A proline lodged within a helix marks this site on the DUF4911 domain-containing protein from Saganbacteria. Histidine and phenylalanine side chains lie nearby, and a strand running into a proline-rich loop offers backbone for pairing. The binder is a nanobody, numbered sequentially rather than by an antibody scheme. All structures and binding effects described here are computed, not measured.

Target sequence: MKNSIDYYIKVPAKDIHFWCPFFEAFEGMLVLRTPNPPEGEIGILHISVSPDFKEQFEGEVKKHGLEFTNI

Starting nanobody: QVQLQESGGGLVQTGGSLRLSCKASGRFFNKIAEAWSRQAPGKQREFVASISRSDGSTYYSGSVKGRFTVSRDNAKETVYLQMNDLKPEDSAVYYCAAFDERPEDGEYEIKAYWGRGTQVTVSS

This is the structural model for those sequences.
């Protein structure tokens, strides 16, 4: 059984270079992937989050006004 | 093998300044950014600042914005953190990082390489 929780976050493509270092600072609590190189102005972050970090992670997303997406 | 080495830490009085340096060696697949984080005793490691490889854009945590400046010298393969108006709450071990975008399972994984850290202590 997988314990991680998958999130997909839409960000401006130009900001991917900030968000990757930002989330990777939470060492051991999440794994960050990019499904594809950005095409156009919108990028997608695929973040697999430890259940124990779920509330803190969602708080960070809300604090910074990030947008979840379904795919 | 990728290695990062921080330097420039030390003891400084409140209101003072320090400049940290981070030198990278080794080979990256596709380095996309460098960053600084910090960890005070008993606290979780937190983001400080980052700089993009693609266009040089910089980002700062709210606690350091306006006081800290991250920069990069590509010729020296060195990233800097200029820290001004230092406060006791800035005391921490400062880590530099480089982020490599590497192929993994049909996606790209962001692999973080962290240095060993350099201590910054701000006295009141």
């Amino acid at each position: 059984m997988k314990n991680s929780i998958d999130y997909y976050i839409k960000v401006p493509a130009k900001d991917i270079h900030f968000w990757c270092p930002f989330f990777e600072a939470f060492e051991g609590m999440l794994v960050l992937r990019t499904p594809n190189p950005p095409e156009g102005e919108i990028g997608i972050l695929h973040i697999s989050v430890s259940p124990d970090f779920k509330e803190q992670f969602e708080g960070e997303v809300k604090k910074h006004g990030l947008e979840f997406t379904n795919i | 093998q990728v290695q990062l080495q921080e330097s420039g830490g030390g003891l400084v009085q409140t209101g003072g300044s320090l400049r940290l340096s981070c030198k990278a060696s080794g080979r990256f697949f596709n380095k996309i950014a460098e960053a600084w984080s910090r960890q005070a005793p008993g606290k979780q490691r937190e983001f400080v600042a980052s700089i993009s490889r693609s266009d040089g854009s910089t980002y700062y945590s709210g606690s350091v914005k306006g006081r800290f400046t991250v920069s990069r010298d590509n010729a020296k393969e060195t990233v800097y953190l200029q820290m001004n108006d230092l406060k006791p709450e800035d005391s921490a071990v400062y880590y530099c990082a480089a982020f490599d975008e590497r192929p993994e399972d049909g996606e790209y994984e962001i692999k973080a390489y962290w240095g060993r850290g350099t201590q910054v202590t701000v006295s009141s």

That proline is the target's P21, initially covered by the binder's A35, F47, S50 and F99. The binder's CDR3 pairs its backbone with the target's L32 and T34.

## Step 1: I32N and I110M

As a result of I32N in CDR1 and I110M in CDR3, predicted affinity is neither clearly gained nor lost. I32 rests against the target's H17, while I110 packs against its C20 and L32 and pairs with the L32 backbone. The variant cannot be placed reliably, so the tie is uncertain, and the starting design stays.

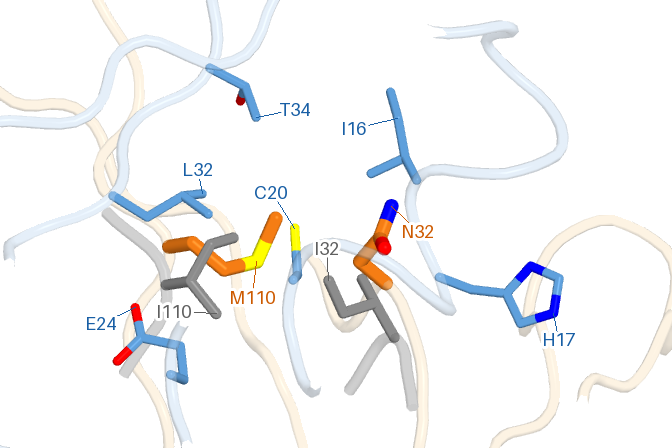
I32N and I110M near the target's H17, C20 and L32, with old side chains gray, new ones orange and target residues blue. In every panel, a dashed line is a polar contact in that particular model; only those that persist from model to model count as bonds in the text.

## Step 2: F99D

The F99D variant looks like a worse binder than the starting design in the predictions. The CDR3 phenylalanine lies against the target's P21 and E24. No dependable model places the aspartate, but it plausibly gives up nonpolar cover and brings negative charge near E24.

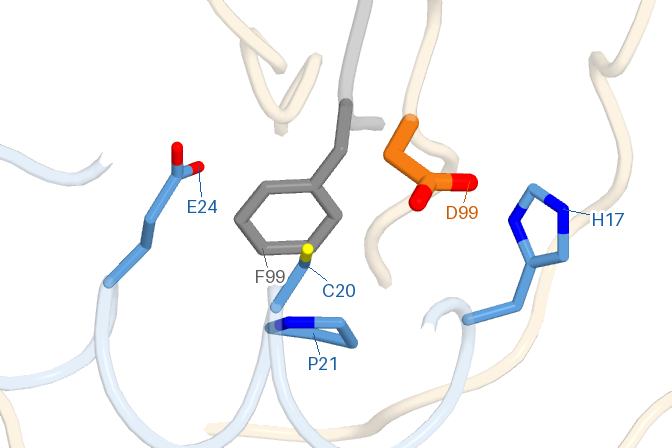
F99D beside the target's C20, P21 and E24.

## Step 3: S50E and S54T

With S50E and S54T, both in CDR2, predicted binding worsens. S50 sits against the target's P21, and S54 only grazes its H17. A long, charged glutamate may fit poorly against the proline, although the variant's placement is uncertain and neither mutation is tested alone.

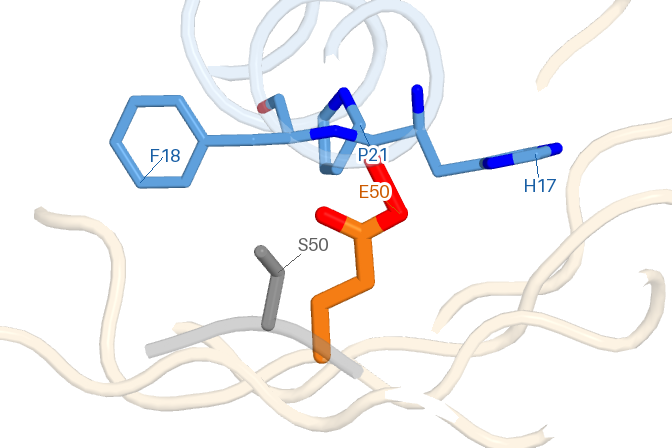
S50E near the target's H17, F18 and P21.

## Step 4: E101T

Bearing E101T in CDR3, the nanobody is predicted to bind more strongly. The glutamate's hydrogen bond to the target's T34 gives way to threonine packing against P38. The binder's Y59 and Y108 also gain contact with the target's H17 and N36, respectively. Drawing a charged group out of water may cost more than its hydrogen bond repays. This becomes the best design so far.

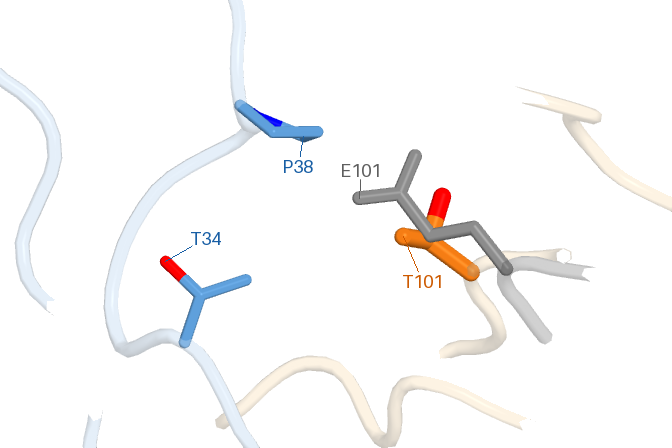
E101T beside the target's T34 and P38.

## Step 5: A33I and T101I

Carrying A33I in CDR1 and T101I, the binder forms a far stronger predicted interaction than the best design so far. Alanine touches only the target's H17, whereas isoleucine also reaches I16 and C20. I101 keeps the contact with the target's P38, and the binder's Y59 gains a hydrogen bond to the target's K14 backbone. Burying more nonpolar surface is a likely explanation, though the credit cannot be divided. Both mutations are carried forward.

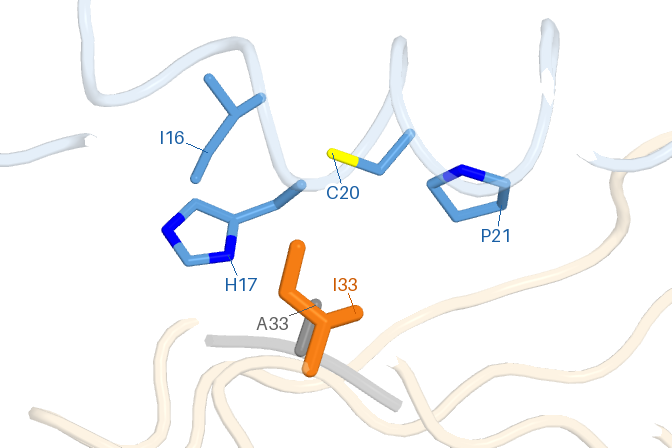
A33I against the target's I16, H17 and C20.

## Step 6: I33V and F99L

Introducing I33V and F99L raises predicted affinity. Valine lets go of the target's I16 and C20, keeps H17 and picks up P21. Leucine covers the target's C20, P21 and E24, as phenylalanine does by this stage, and the binder's F47 gains contact with the target's F22. The smaller pair may seat the helix more snugly. This is now the best design so far.

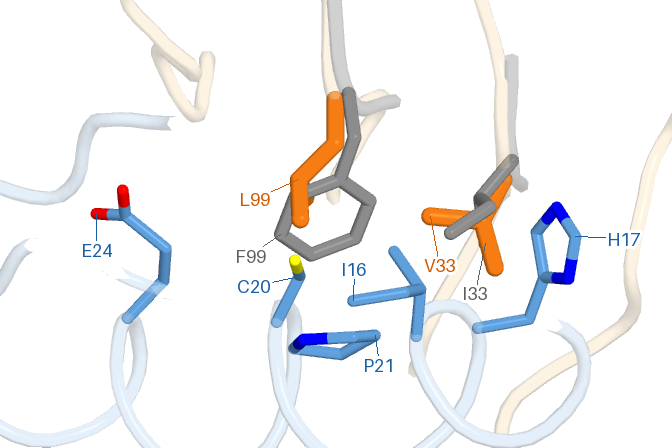
I33V and F99L around the target's H17, C20, P21 and E24.

## Step 7: Y59L and I110T

As a result of Y59L in CDR2 and I110T, much predicted affinity is lost. Leucine lacks the hydroxyl with which tyrosine can bond to the target's K14 backbone, and threonine offers its C20 and L32 less nonpolar surface. Either could matter, but no reliable arrangement of the complex emerges to test these ideas.

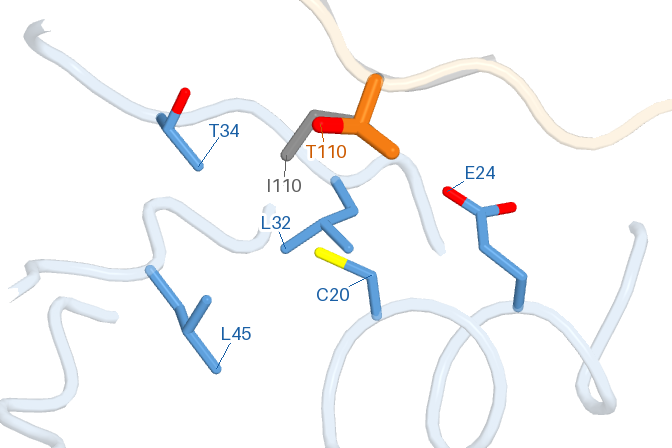
I110T near the target's C20, L32 and T34.

## Step 8: S52E and I101L

The variant with S52E in CDR2 and I101L looks like a far worse binder in the predictions. Glutamate still touches the target's H17 but loses serine's hydrogen bond to it. I101 by now only brushes the target's T34, whereas leucine meets P37. The binder's E104 gains a salt bridge to the target's R33, yet the loss remains, perhaps because glutamate is too long beside H17.

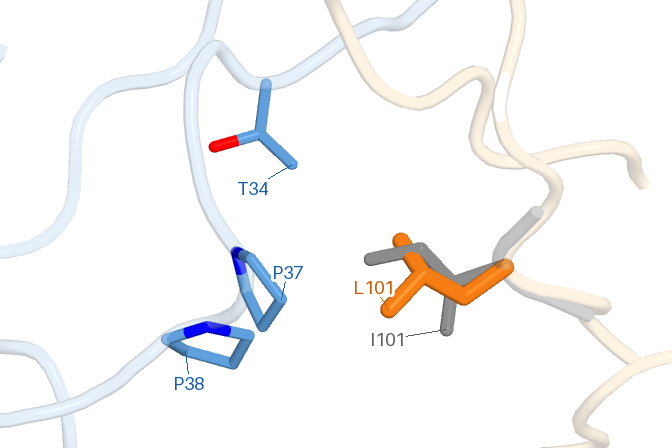
I101L near the target's T34, P37 and P38.

## Step 9: S54N and Y59N

With S54N and Y59N, modelled binding worsens. N54 loses serine's faint touch on the target's H17. N59 retains the target's F18 but gives up H17 and the bond to the K14 backbone, suggesting that asparagine is too short to replace tyrosine.

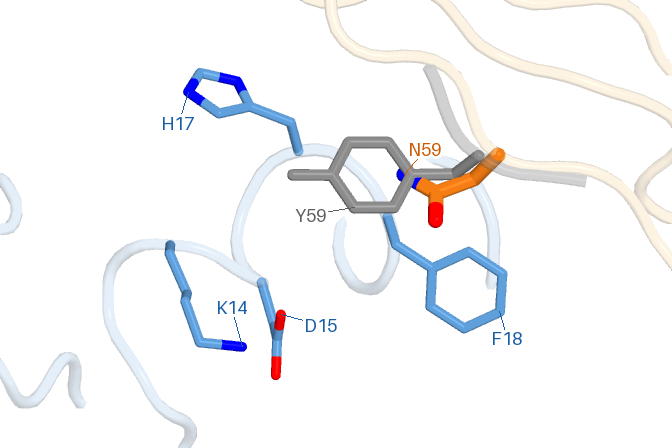
Y59N beside the target's K14, H17 and F18.

## Step 10: L99F and A112F

Bearing L99F and A112F in CDR3, the nanobody is expected to bind far less strongly. Position 99 still meets the target's C20, P21 and E24, and position 112 still meets E24. These unchanged partners do not explain the loss, though two rings so close to E24 may crowd each other.

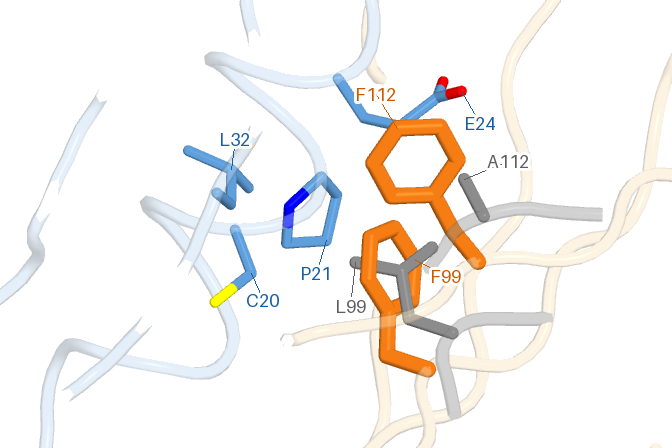
L99F and A112F around the target's C20, P21 and E24.

## Step 11: Y59R and G106S

Carrying Y59R and the CDR3 mutation G106S, the binder forms a predicted interaction that roughly matches the best design so far. Arginine keeps the packing against the target's H17 and F18 and trades the K14 backbone bond for a salt bridge to D15. The binder's S52 loses its bond to H17, and position 106 makes no lasting contact either way. Gains and losses may cancel, and neither mutation is kept.

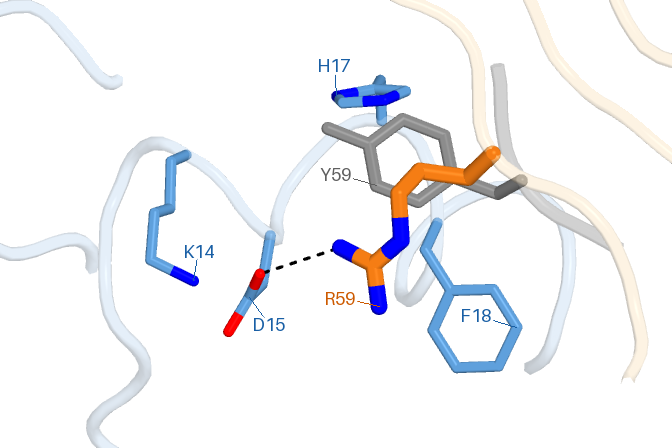
Y59R beside the target's K14, D15, H17 and F18.

## Step 12: L99A and I101V

Introducing L99A and I101V sharply lowers predicted affinity. Neither shortened side chain holds a steady contact with the target. Since I101 has little to lose, leucine's withdrawal from the target's C20, P21 and E24 is the likelier cause.

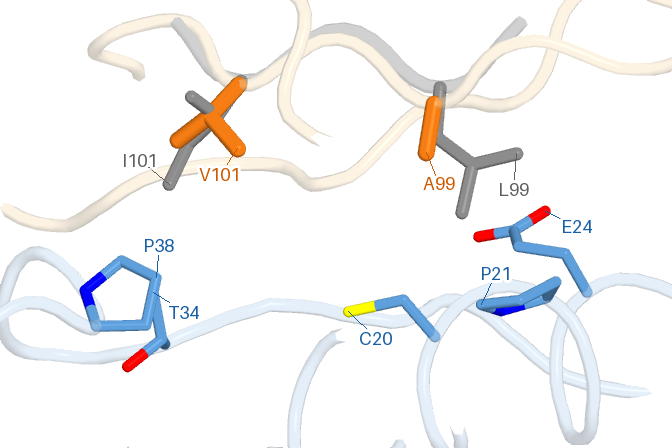
L99A and I101V near the target's C20, P21, E24 and T34.

## Step 13: I101Q

As a result of I101Q, predicted affinity is lost. Glutamine forms a hydrogen bond to the target's T34, while packing against that residue passes from the binder's E107 to its I110. As with the original glutamate, the bond apparently does not pay for a long polar side chain here, even an uncharged one.

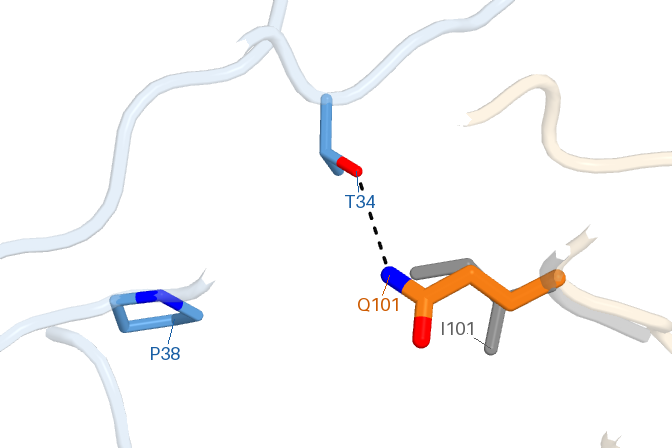
I101Q beside the target's T34 and P38.

## Step 14: Y59L and Y108H

The variant with Y59L and the CDR3 mutation Y108H looks like a worse binder in the predictions. L59 still covers the target's H17 and F18 but loses the K14 bond. H108 preserves backbone pairing with the target's T34, bonds to the N36 backbone and packs against P37 and P38. Elsewhere, the binder's Q44 and S52 lose hydrogen bonds and its F47 leaves the target's F22. A looser hold on the helices may outweigh the new loop contacts.

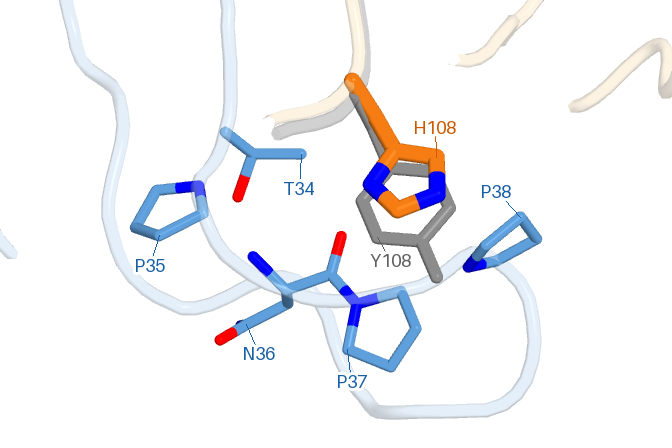
Y108H along the target's T34, N36, P37 and P38.

## Step 15: S52D and Y108R

With S52D and Y108R, computed binding worsens greatly. Aspartate keeps the hydrogen bond to the target's H17. Arginine keeps the pairing with the target's T34 and bonds to N36, but leaves P37. The binder's S50 and Y59 lose their bonds to the target's backbone, and its A35 parts from P21, suggesting a shift along the helix that either mutation could cause.

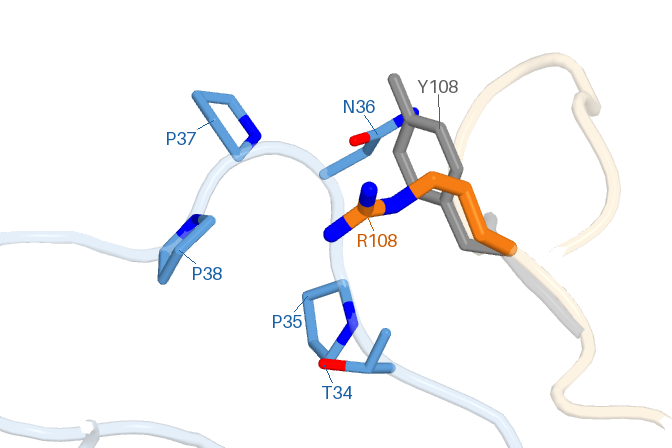
Y108R along the target's T34, N36 and P37.

## Step 16: S52A and I101E

Bearing S52A and I101E, the nanobody is predicted to bind less strongly. Alanine touches the target's H17 without a hydrogen bond. Glutamate restores its bond to the target's T34, while the binder's E107 and Y108 lose packing against T34 and N36, respectively. This fits the earlier results at position 101, though the missing serine hydroxyl may contribute.

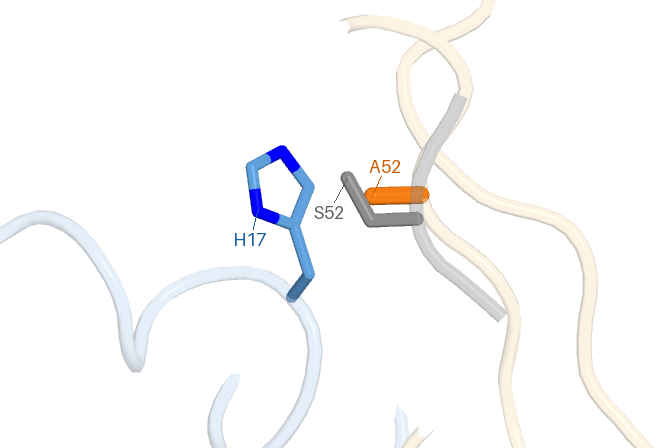
S52A beside the target's H17.

## What the target wants

The best design overall comes from step 6 and differs from the start by A33V, F99L and E101I. Its predicted binding is far better, with moderate confidence in the modelled interface.

Final nanobody: QVQLQESGGGLVQTGGSLRLSCKASGRFFNKIVEAWSRQAPGKQREFVASISRSDGSTYYSGSVKGRFTVSRDNAKETVYLQMNDLKPEDSAVYYCAALDIRPEDGEYEIKAYWGRGTQVTVSS

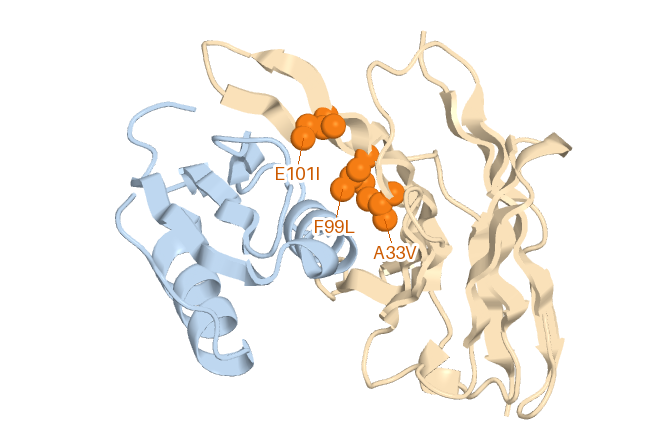
The whole final complex, with the target pale blue, the binder pale orange and the side chains that differ from the start as orange spheres.

The predictions favor nonpolar cover of moderate size on the target's H17, C20 and P21, supplied by the binder's V33 and L99 alongside A35 and F47. Aspartate at position 99 is disfavored, as are the variants pairing alanine there with V101 or phenylalanine there with F112. Small serines at binder positions 50 and 52 suit hydrogen bonding to H17, and every variant with an acid at either fares worse. Position 59 seems to need a long side chain with a polar tip, tyrosine or possibly arginine, spanning the target's H17 and F18.

Along the strand and loop, the predictions favor keeping the binder's I110 and Y108, which pair with the backbone of the target's L32 and T34 and pack against C20 and P37, respectively. Position 101 does best with isoleucine, and glutamate or glutamine there is best avoided despite the added hydrogen bond. Many of these preferences rest on paired mutations, but together they favor a close nonpolar fit around the helical proline, edged by hydrogen bonds to the target's backbone.